Q: The target is a TonB C-terminal domain-containing protein from Gammaproteobacteria: MLERTQRPRRKFISASTKEYKYASYMDAWRRKVERVGNLNYPKEAKRLNLSGSLRLDVALNKDGTINEITLRKSSGEKLLDDAAIKIVELAAPFSPFPENIENQVDVLHILRTWQFINNRSFR

The starting binder is a nanobody: QVQLVESGGGLVRTGGSLRLSCAASGSSVSFYFAKWYRQAPGLQREWIATIFSDGTTKYASSVEGRFTGSRENEETVYLYLNNLEPEDTAVYYCEVLVAGSTRRYWGQGTQVTVSS

Predicted complex (target, then binder):
């Protein structure tokens, strides 16, 4: 199925984003991903006592479904990279955009460094 | 450049079984996850299963207990369709997120037809 050629309005946000509507949305999104990640912490990472961090770019559609997931910086451990991507996929779908974002943004890119800490905490 | 090929569809009687496969064309391709969807005539495309790189799976309630997804290797996943009903008639698609890529890839689909 061909997607119609229409340039979507894309917005990139991160922990440095100050504007309240985006910071508020990202904070709620982060809390859900953290909760899911801690409930689904990878068993092999626990067994192997692996720690590390990676950067993900998670692009969301207006309805809160995942548009795209991009691994921007690997942790150096495939097991941790795969686990982070699985956690984001398990946490989807996310909240739909509130109206003040929906009116301006078609795809919201959330860039965040995720950490697997002491084989027990994902943040 | 990655191409996906779904296969294994066909005509089967009610109560029958099929095994669908989704294979990446090309060398050294692996998935972060693969998803199965289906689209019956006149309906929207429906997510039915996700297979993760660690072999774990997740299913839509409409197929849980009857369909089983599995990962054969880094390039190929299967979907086992059991106890098929006429309502399962659809084109079945696979979508993958390939490791090391920023893009998702889709196959062309494989037709499943369940007769009475």
């Amino acid at each position: 199925m061909l997607e119609r050629t229409q340039r979507p309005r894309r917005k990139f946000i991160s922990a440095s984003t100050k504007e309240y509507k985006y910071a508020s949305y990202m904070d709620a999104w982060r809390r859900k991903v953290e909760r899911v990640g801690n409930l689904n912490y990878p068993k092999e990472a626990k067994r192997l006592n692996l720690s590390g961090s990676l950067r993900l770019d998670v692009a969301l559609n207006k309805d809160g479904t995942i548009n795209e997931i991009t691994l921007r910086k690997s942790s150096g451990e495939k097991l941790l990279d795969d686990a982070a991507i699985k956690i984001v996929e398990l946490a989807a779908p996310f909240s739909p955009f509130p109206e003040n974002i929906e009116n301006q943004v078609d795809v919201l890119h959330i860039l965040r460094t995720w950490q697997f800490i002491n084989n027990r905490s994902f943040r | 450049q990655v191409q996906l090929v779904e296969s294994g569809g066909g005509l089967v009687r009610t109560g029958g079984s099929l095994r669908l496969s989704c294979a990446a064309s090309g060398s050294s391709v692996s998935f972060y996850f693969a998803k199965w969807y289906r689209q019956a005539p006149g309906l929207q495309r429906e997510w039915i299963a996700t297979i993760f790189s660690d072999g774990t799976t997740k299913y839509a309630s409409s197929v849980e207990g009857r369909f089983t997804g599995s990962r054969e290797n880094e390039e190929t996943v299967y979907l086992y369709l059991n106890n098929l009903e006429p309502e399962d008639t659809a084109v079945y698609y696979c979508e993958v997120l390939v490791a090391g890529s920023t893009r998702r890839y889709w196959g062309q689909g494989t037709q499943v037809t369940v007769s009475s």

Where do the two meet?

A: On a patch of helix and strand. The binder's CDR1 and CDR2 face the target's helical residues Asp82, Ile85, Lys86, Glu89 and Leu90. CDR3 reaches the target's strand at Ile69 and Thr70, and also touches Glu89. Numbering runs sequentially along each chain, without an antibody scheme. All structures and binding changes here are computed, and none is confirmed by measurement.

Q: The starting design is the current lead. What does T56E do?

A: Predicted binding is essentially unchanged. In CDR2, Thr56 hydrogen-bonds to the target's Lys86, while Glu56 lies against that lysine and forms a salt bridge. Either polar partner seems to serve, and the current lead keeps threonine.

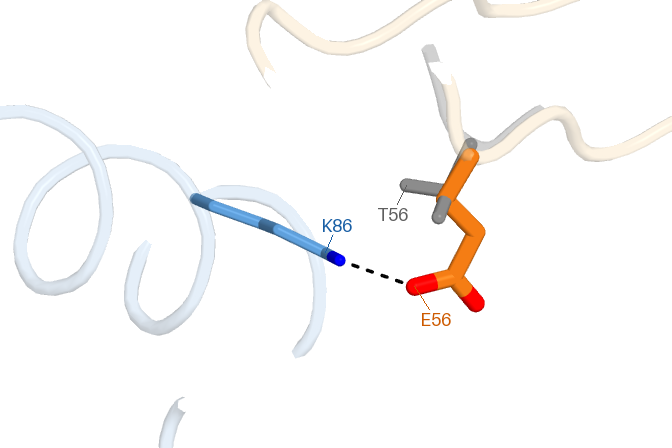
T56E beside the target's Lys86, with the old side chain in gray, the new one in orange and target residues in blue. The close-ups each come from a single predicted structure, whose polar contacts are dashed; the discussion ignores those that don't recur across predictions.

Q: What about D54Y?

A: It is predicted to weaken binding greatly. Asp54 in CDR2 forms a salt bridge with the target's Lys86, which a bulky, neutral tyrosine cannot make. The variant has no reliable placement on the target, so the lost charge pairing is only a likely cause.

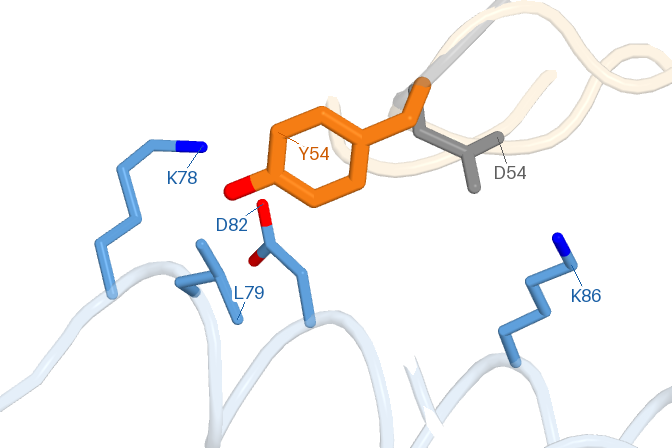
D54Y overlaid on the earlier pose, with the target's Lys78, Asp82 and Lys86.

Q: How does Y32W+K58R+R104L fare?

A: The combination is predicted to be very harmful. In the current lead, Tyr32 in CDR1 rests on the target's Asp82 and Ile85, Lys58 in CDR2 grazes Leu90, and Arg104 in CDR3 pairs with Glu89. The variant yields no dependable complex. A larger ring or a lost charge could be responsible, but the replacements cannot be judged separately.

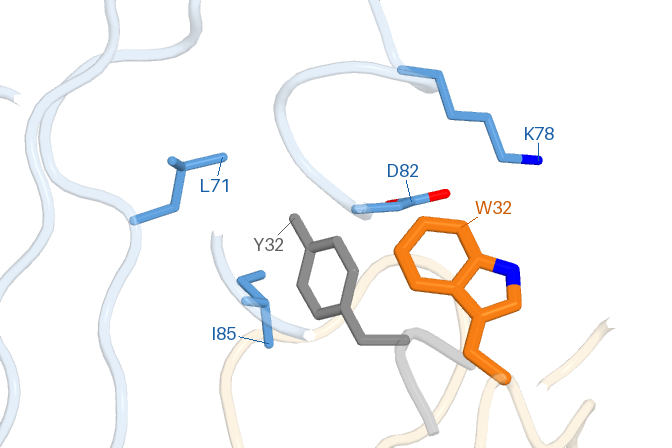
Y32W with the target's Leu71, Lys78, Asp82 and Ile85.

Q: And D54N?

A: Predicted binding is sharply reduced, and no trustworthy pose emerges. Asparagine is about the size of aspartate and can still hydrogen-bond, but it is neutral. That suggests the charge facing the target's Lys86 matters in its own right.

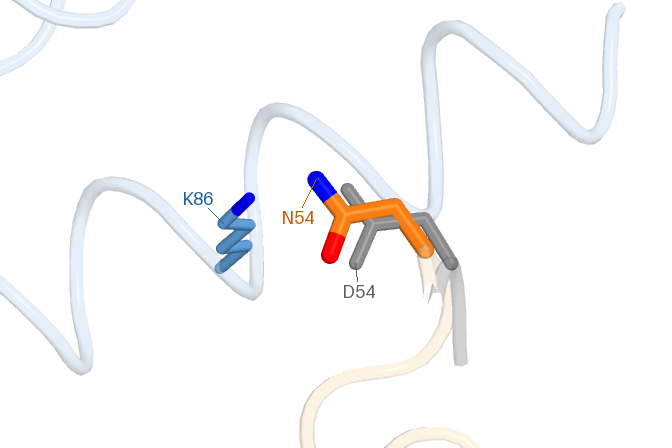
D54N overlaid on the earlier pose, with the target's Lys86.

Q: What happens with T102S?

A: This replacement is predicted to strengthen binding, and it enters the current lead. Ser102 in CDR3 sits against the target's Thr70, as threonine does, while elsewhere the binder's Arg104 loses its salt bridge with Glu89. These contacts do not explain the gain, though dropping a methyl group may ease the fit against the strand.

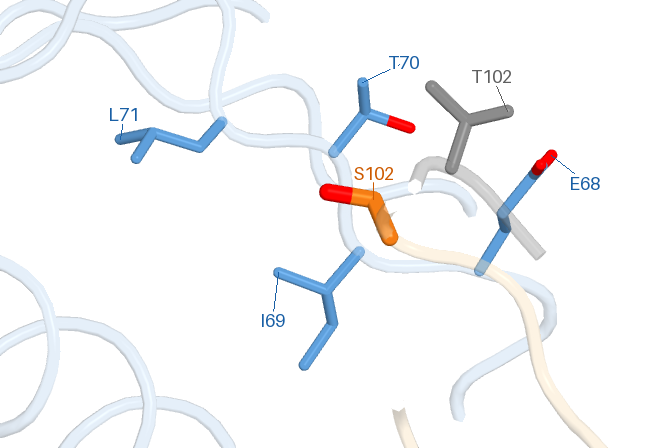
T102S with the target's Glu68, Ile69, Thr70 and Leu71.

Q: What is the effect of D54E?

A: It is predicted to diminish binding severely. Asp54 both touches the target's Lys86 and pairs with its charge. Glutamate keeps the negative charge but adds a methylene, and the variant cannot be placed with confidence. Taken with the tyrosine and asparagine results, this implies that the position needs both the charge and the short reach of aspartate.

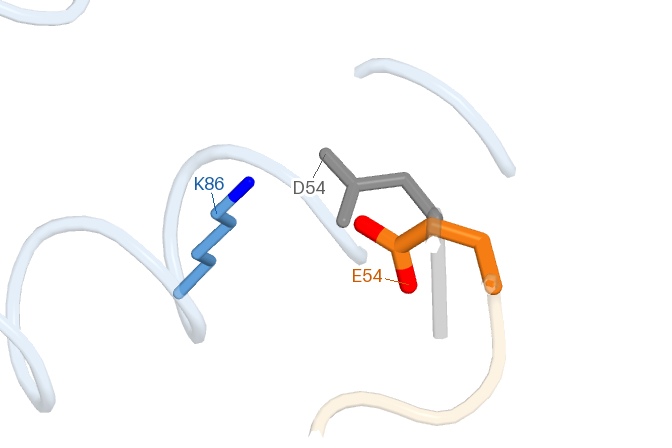
D54E with the target's Lys86.

Q: How about S102V?

A: Predicted binding is greatly reduced, with no convincing complex to inspect. Valine puts a branched, nonpolar group where serine meets the target's Thr70. Since serine also does better than threonine, branching may be unwelcome here, and losing the hydroxyl may add to the cost.

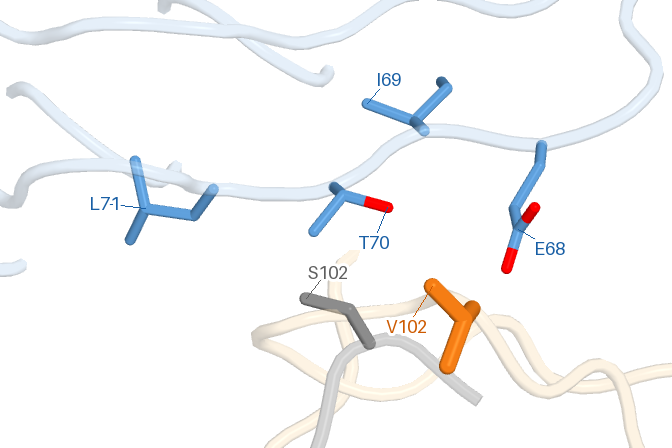
S102V overlaid on the earlier pose, with the target's Glu68 to Leu71.

Q: What does K58Y do?

A: It is predicted to boost binding. Lys58 only brushes the target's Leu90, whereas Tyr58 settles against it. A broad aromatic ring is a plausible cover for an exposed leucine. The current lead now carries Tyr58 and Ser102.

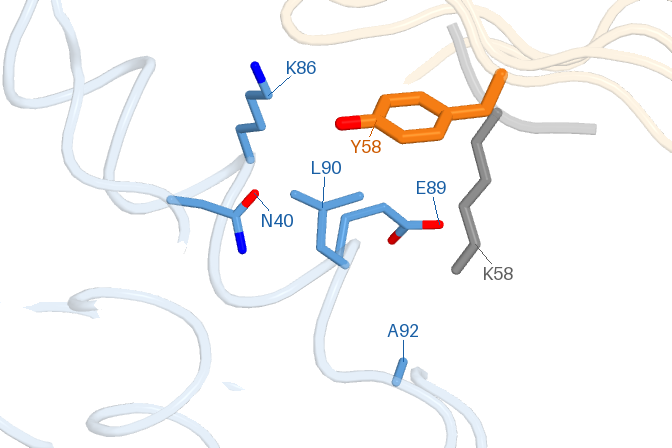
K58Y with the target's Asn40, Lys86, Glu89 and Leu90.

Q: And S102N?

A: That is predicted to be harmful. Asn102 keeps the contact with the target's Thr70 and adds a hydrogen bond to the backbone of Leu71, so the contacts alone do not account for the decline. The larger amide may fit less comfortably, or cost more to strip of water than the bond repays. Serine stays.

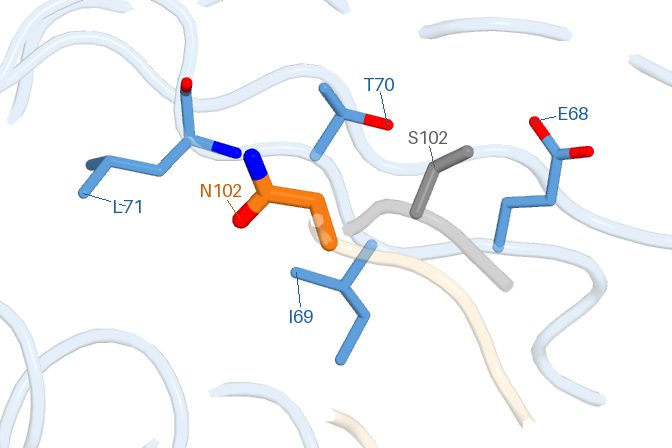
S102N with the target's Glu68, Ile69, Thr70 and Leu71.

Q: What comes of F52V+S53R+D54Y?

A: Together they are predicted to weaken binding greatly, and the nanobody adopts a different pose. In CDR2, Phe52 spans the target's Lys86, Glu89 and Leu90, but Val52 reaches only Glu89. Arg53 trades serine's hydrogen bond to Asp82 for a salt bridge, and comes near the positive Lys78. Tyr54 lies on Ile85, Lys86 and Glu89 without aspartate's salt bridge. The backbones of Arg53 and Tyr54 also hydrogen-bond to Glu89.

These new contacts apparently fail to replace the old arrangement. D54Y is predicted to be very harmful alone, so this round says little about the other replacements.

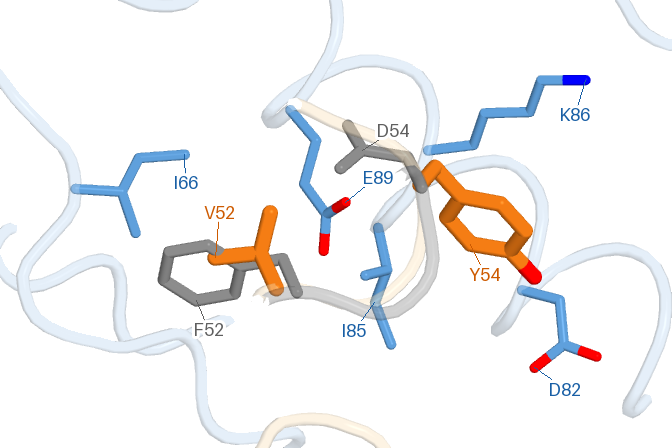
D54Y and F52V, with the earlier binder overlaid on the variant's pose and the target's Asp82, Ile85, Lys86 and Glu89 drawn.

Q: What about S53K?

A: Predicted binding is much reduced. Lys53 lies against the target's Asp82 and forms a salt bridge in place of serine's hydrogen bond, but it also brings a positive charge close to the target's Lys78. Meanwhile the binder's Phe33 in CDR1 loses touch with Ile85. Repulsion and lost packing may together outweigh the new charge pair.

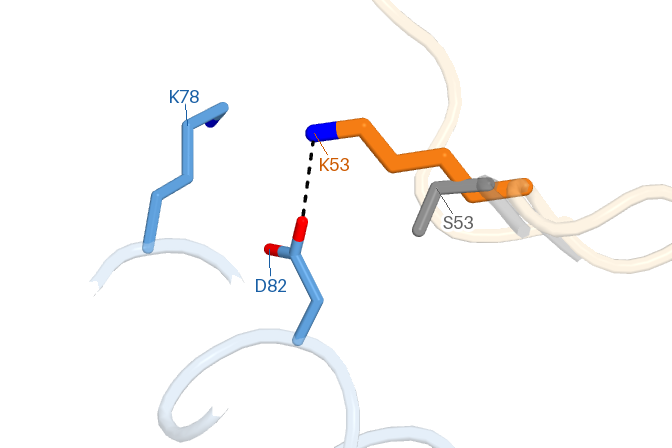
S53K with the target's Lys78 and Asp82.

Q: How does Y58K+S101A+S102T turn out?

A: The set is predicted to diminish binding greatly. Back as lysine, position 58 hardly reaches the target's Leu90. Position 101 in CDR3 skims Ile69 as either serine or alanine, and Thr102 still meets Thr70. Both earlier gains are undone, which probably explains much of the loss, and the effect of Ala101 cannot be separated out.

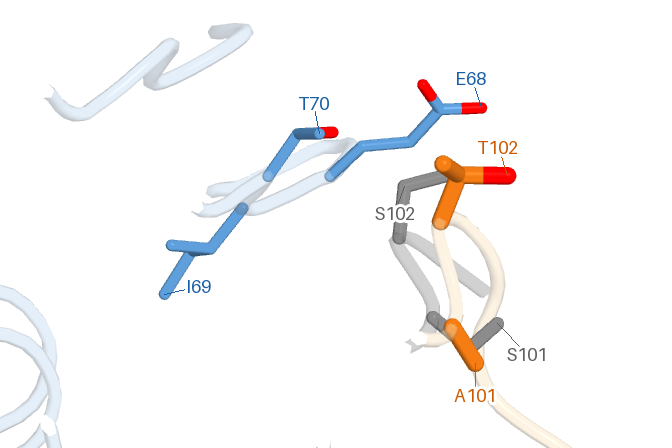
S102T and S101A with the target's Glu68, Ile69 and Thr70.

Q: And S53R+Y58R+R104F?

A: Predicted binding is improved, and this variant becomes the current lead. Arg53 replaces serine's hydrogen bond with packing and a salt bridge to the target's Asp82, though it sits near Lys78. Arg58 keeps the contact with Leu90 and adds a hydrogen bond to Asn40. Phe104 lies against Ile66 and Asn67, where arginine only grazes Ile66. Elsewhere, the binder's Ser102 gains a hydrogen bond to the backbone of Ile69, and its Tyr32 comes away from Asp82.

The phenyl ring plausibly suits the nonpolar Ile66, and arginine offers both a long stem for packing and a polar tip, but no single replacement can take the credit. Arg53 has the same charged neighbours as Lys53 in the earlier round, yet here the binder's Phe33 stays on Ile85. Arginine may fit better, or the other replacements may offset its cost.

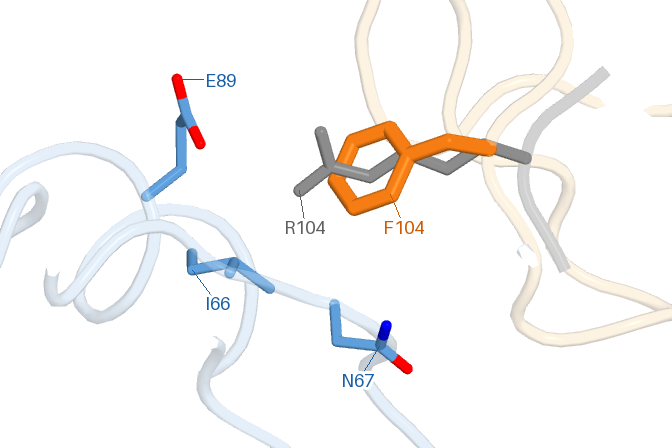
R104F with the target's Ile66, Asn67 and Glu89.

Q: What does Y32S do?

A: It is predicted to be very harmful, leaving no credible pose. The ring of Tyr32 covers the target's Ile85, and serine is probably too small and polar to shield that hydrophobic side chain.

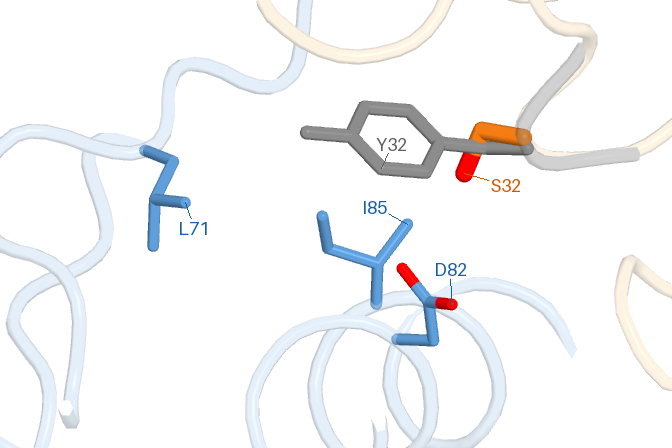
Y32S overlaid on the earlier pose, with the target's Leu71, Asp82 and Ile85.

Q: What happens with D54E+T56W+S102R?

A: Predicted binding is sharply reduced, and the variant's position on the target is uncertain. Asp54 and Thr56 both engage the target's Lys86, while Ser102 tucks against Thr70 and bonds to the Ile69 backbone. All of them become larger, which may disrupt these close polar contacts. D54E alone is predicted to do great harm in an earlier design, so it could suffice here.

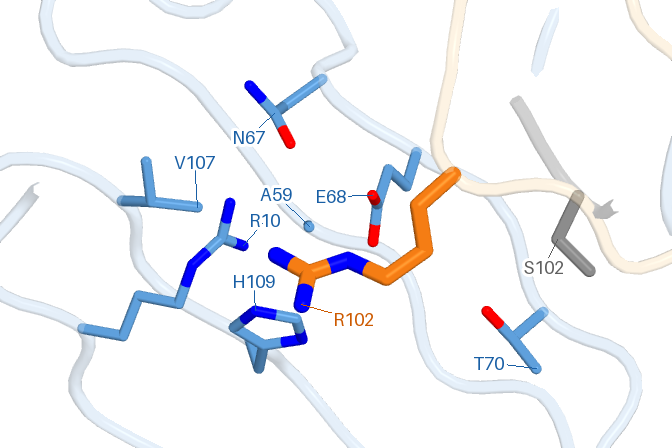
S102R overlaid on the earlier pose, with target residues including Asn67, Glu68 and Thr70.

Q: How about F52Y+R58K+S102T?

A: These are predicted to weaken binding severely, with no reliable complex, although each is chemically conservative. Tyrosine adds a hydroxyl to the ring lying across the target's Lys86, Glu89 and Leu90. Lysine replaces the arginine that reaches Asn40 and Leu90, and threonine restores the branch beside Ile69 and Thr70. Earlier rounds disfavor Lys58 and Thr102, so the blame need not fall on Tyr52.

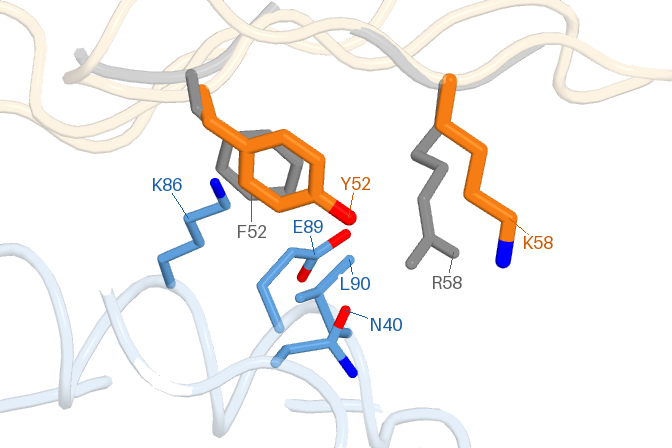
F52Y and R58K overlaid on the earlier pose, with the target's Asn40, Lys86, Glu89 and Leu90.

Q: What is the result of Y32F+T50E+L97R?

A: Predicted binding is greatly reduced, and no pose can be trusted. Phe32 keeps a ring for the target's Ile85 but lacks the hydroxyl. Thr50 in CDR2 lies at the edge of Glu89, where glutamate could be repelled. Leu97 in CDR3 rests on Ile69, a nonpolar partner poorly suited to arginine. The added charges are reasonable suspects, though neither is tested alone.

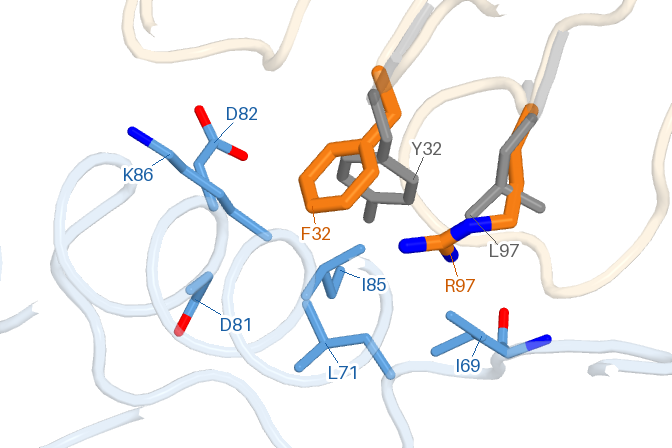
L97R and Y32F overlaid on the earlier pose, with target residues including Ile69, Leu71, Asp82 and Ile85.

Q: Which design is best overall?

A: The one from the S53R+Y58R+R104F round, which differs from the start by S53R+K58R+T102S+R104F. Its interface is modelled with confidence, and its predicted binding is greatly improved over the start. Its sequence is: QVQLVESGGGLVRTGGSLRLSCAASGSSVSFYFAKWYRQAPGLQREWIATIFRDGTTRYASSVEGRFTGSRENEETVYLYLNNLEPEDTAVYYCEVLVAGSSRFYWGQGTQVTVSS

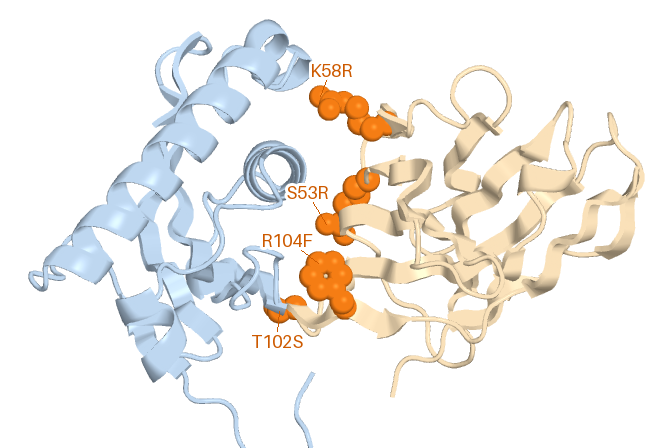
The whole final complex, with the target in pale blue, the binder in pale orange and the side chains that differ from the start as orange spheres.

Q: What does this target want from a binder?

A: The predictions favor aromatic cover on the helix, with the binder's Tyr32 and Phe33 over the target's Ile85, and Phe52 across Lys86, Glu89 and Leu90. Charges around that cover need precise placement. The target's Lys86 prefers aspartate at binder position 54, supported by threonine or glutamate at 56. The binder's Lys35 pairs with Glu89 and its Arg53 with Asp82. Position 58 benefits from a side chain that lies well against Leu90, as tyrosine and arginine do.

Along the strand, the predictions favor a small, unbranched serine at binder position 102, with Leu97 on the target's Ile69 and Phe104 beside Ile66. The support for Arg53, Arg58 and Phe104 is joint, and Phe33, Lys35 and Leu97 are judged mainly by their contacts.

The predictions argue against tyrosine, asparagine or glutamate at 54, lysine at 53, serine at 32, and branched or larger side chains at 102. An extra hydrogen bond or salt bridge is not enough by itself to improve predicted binding.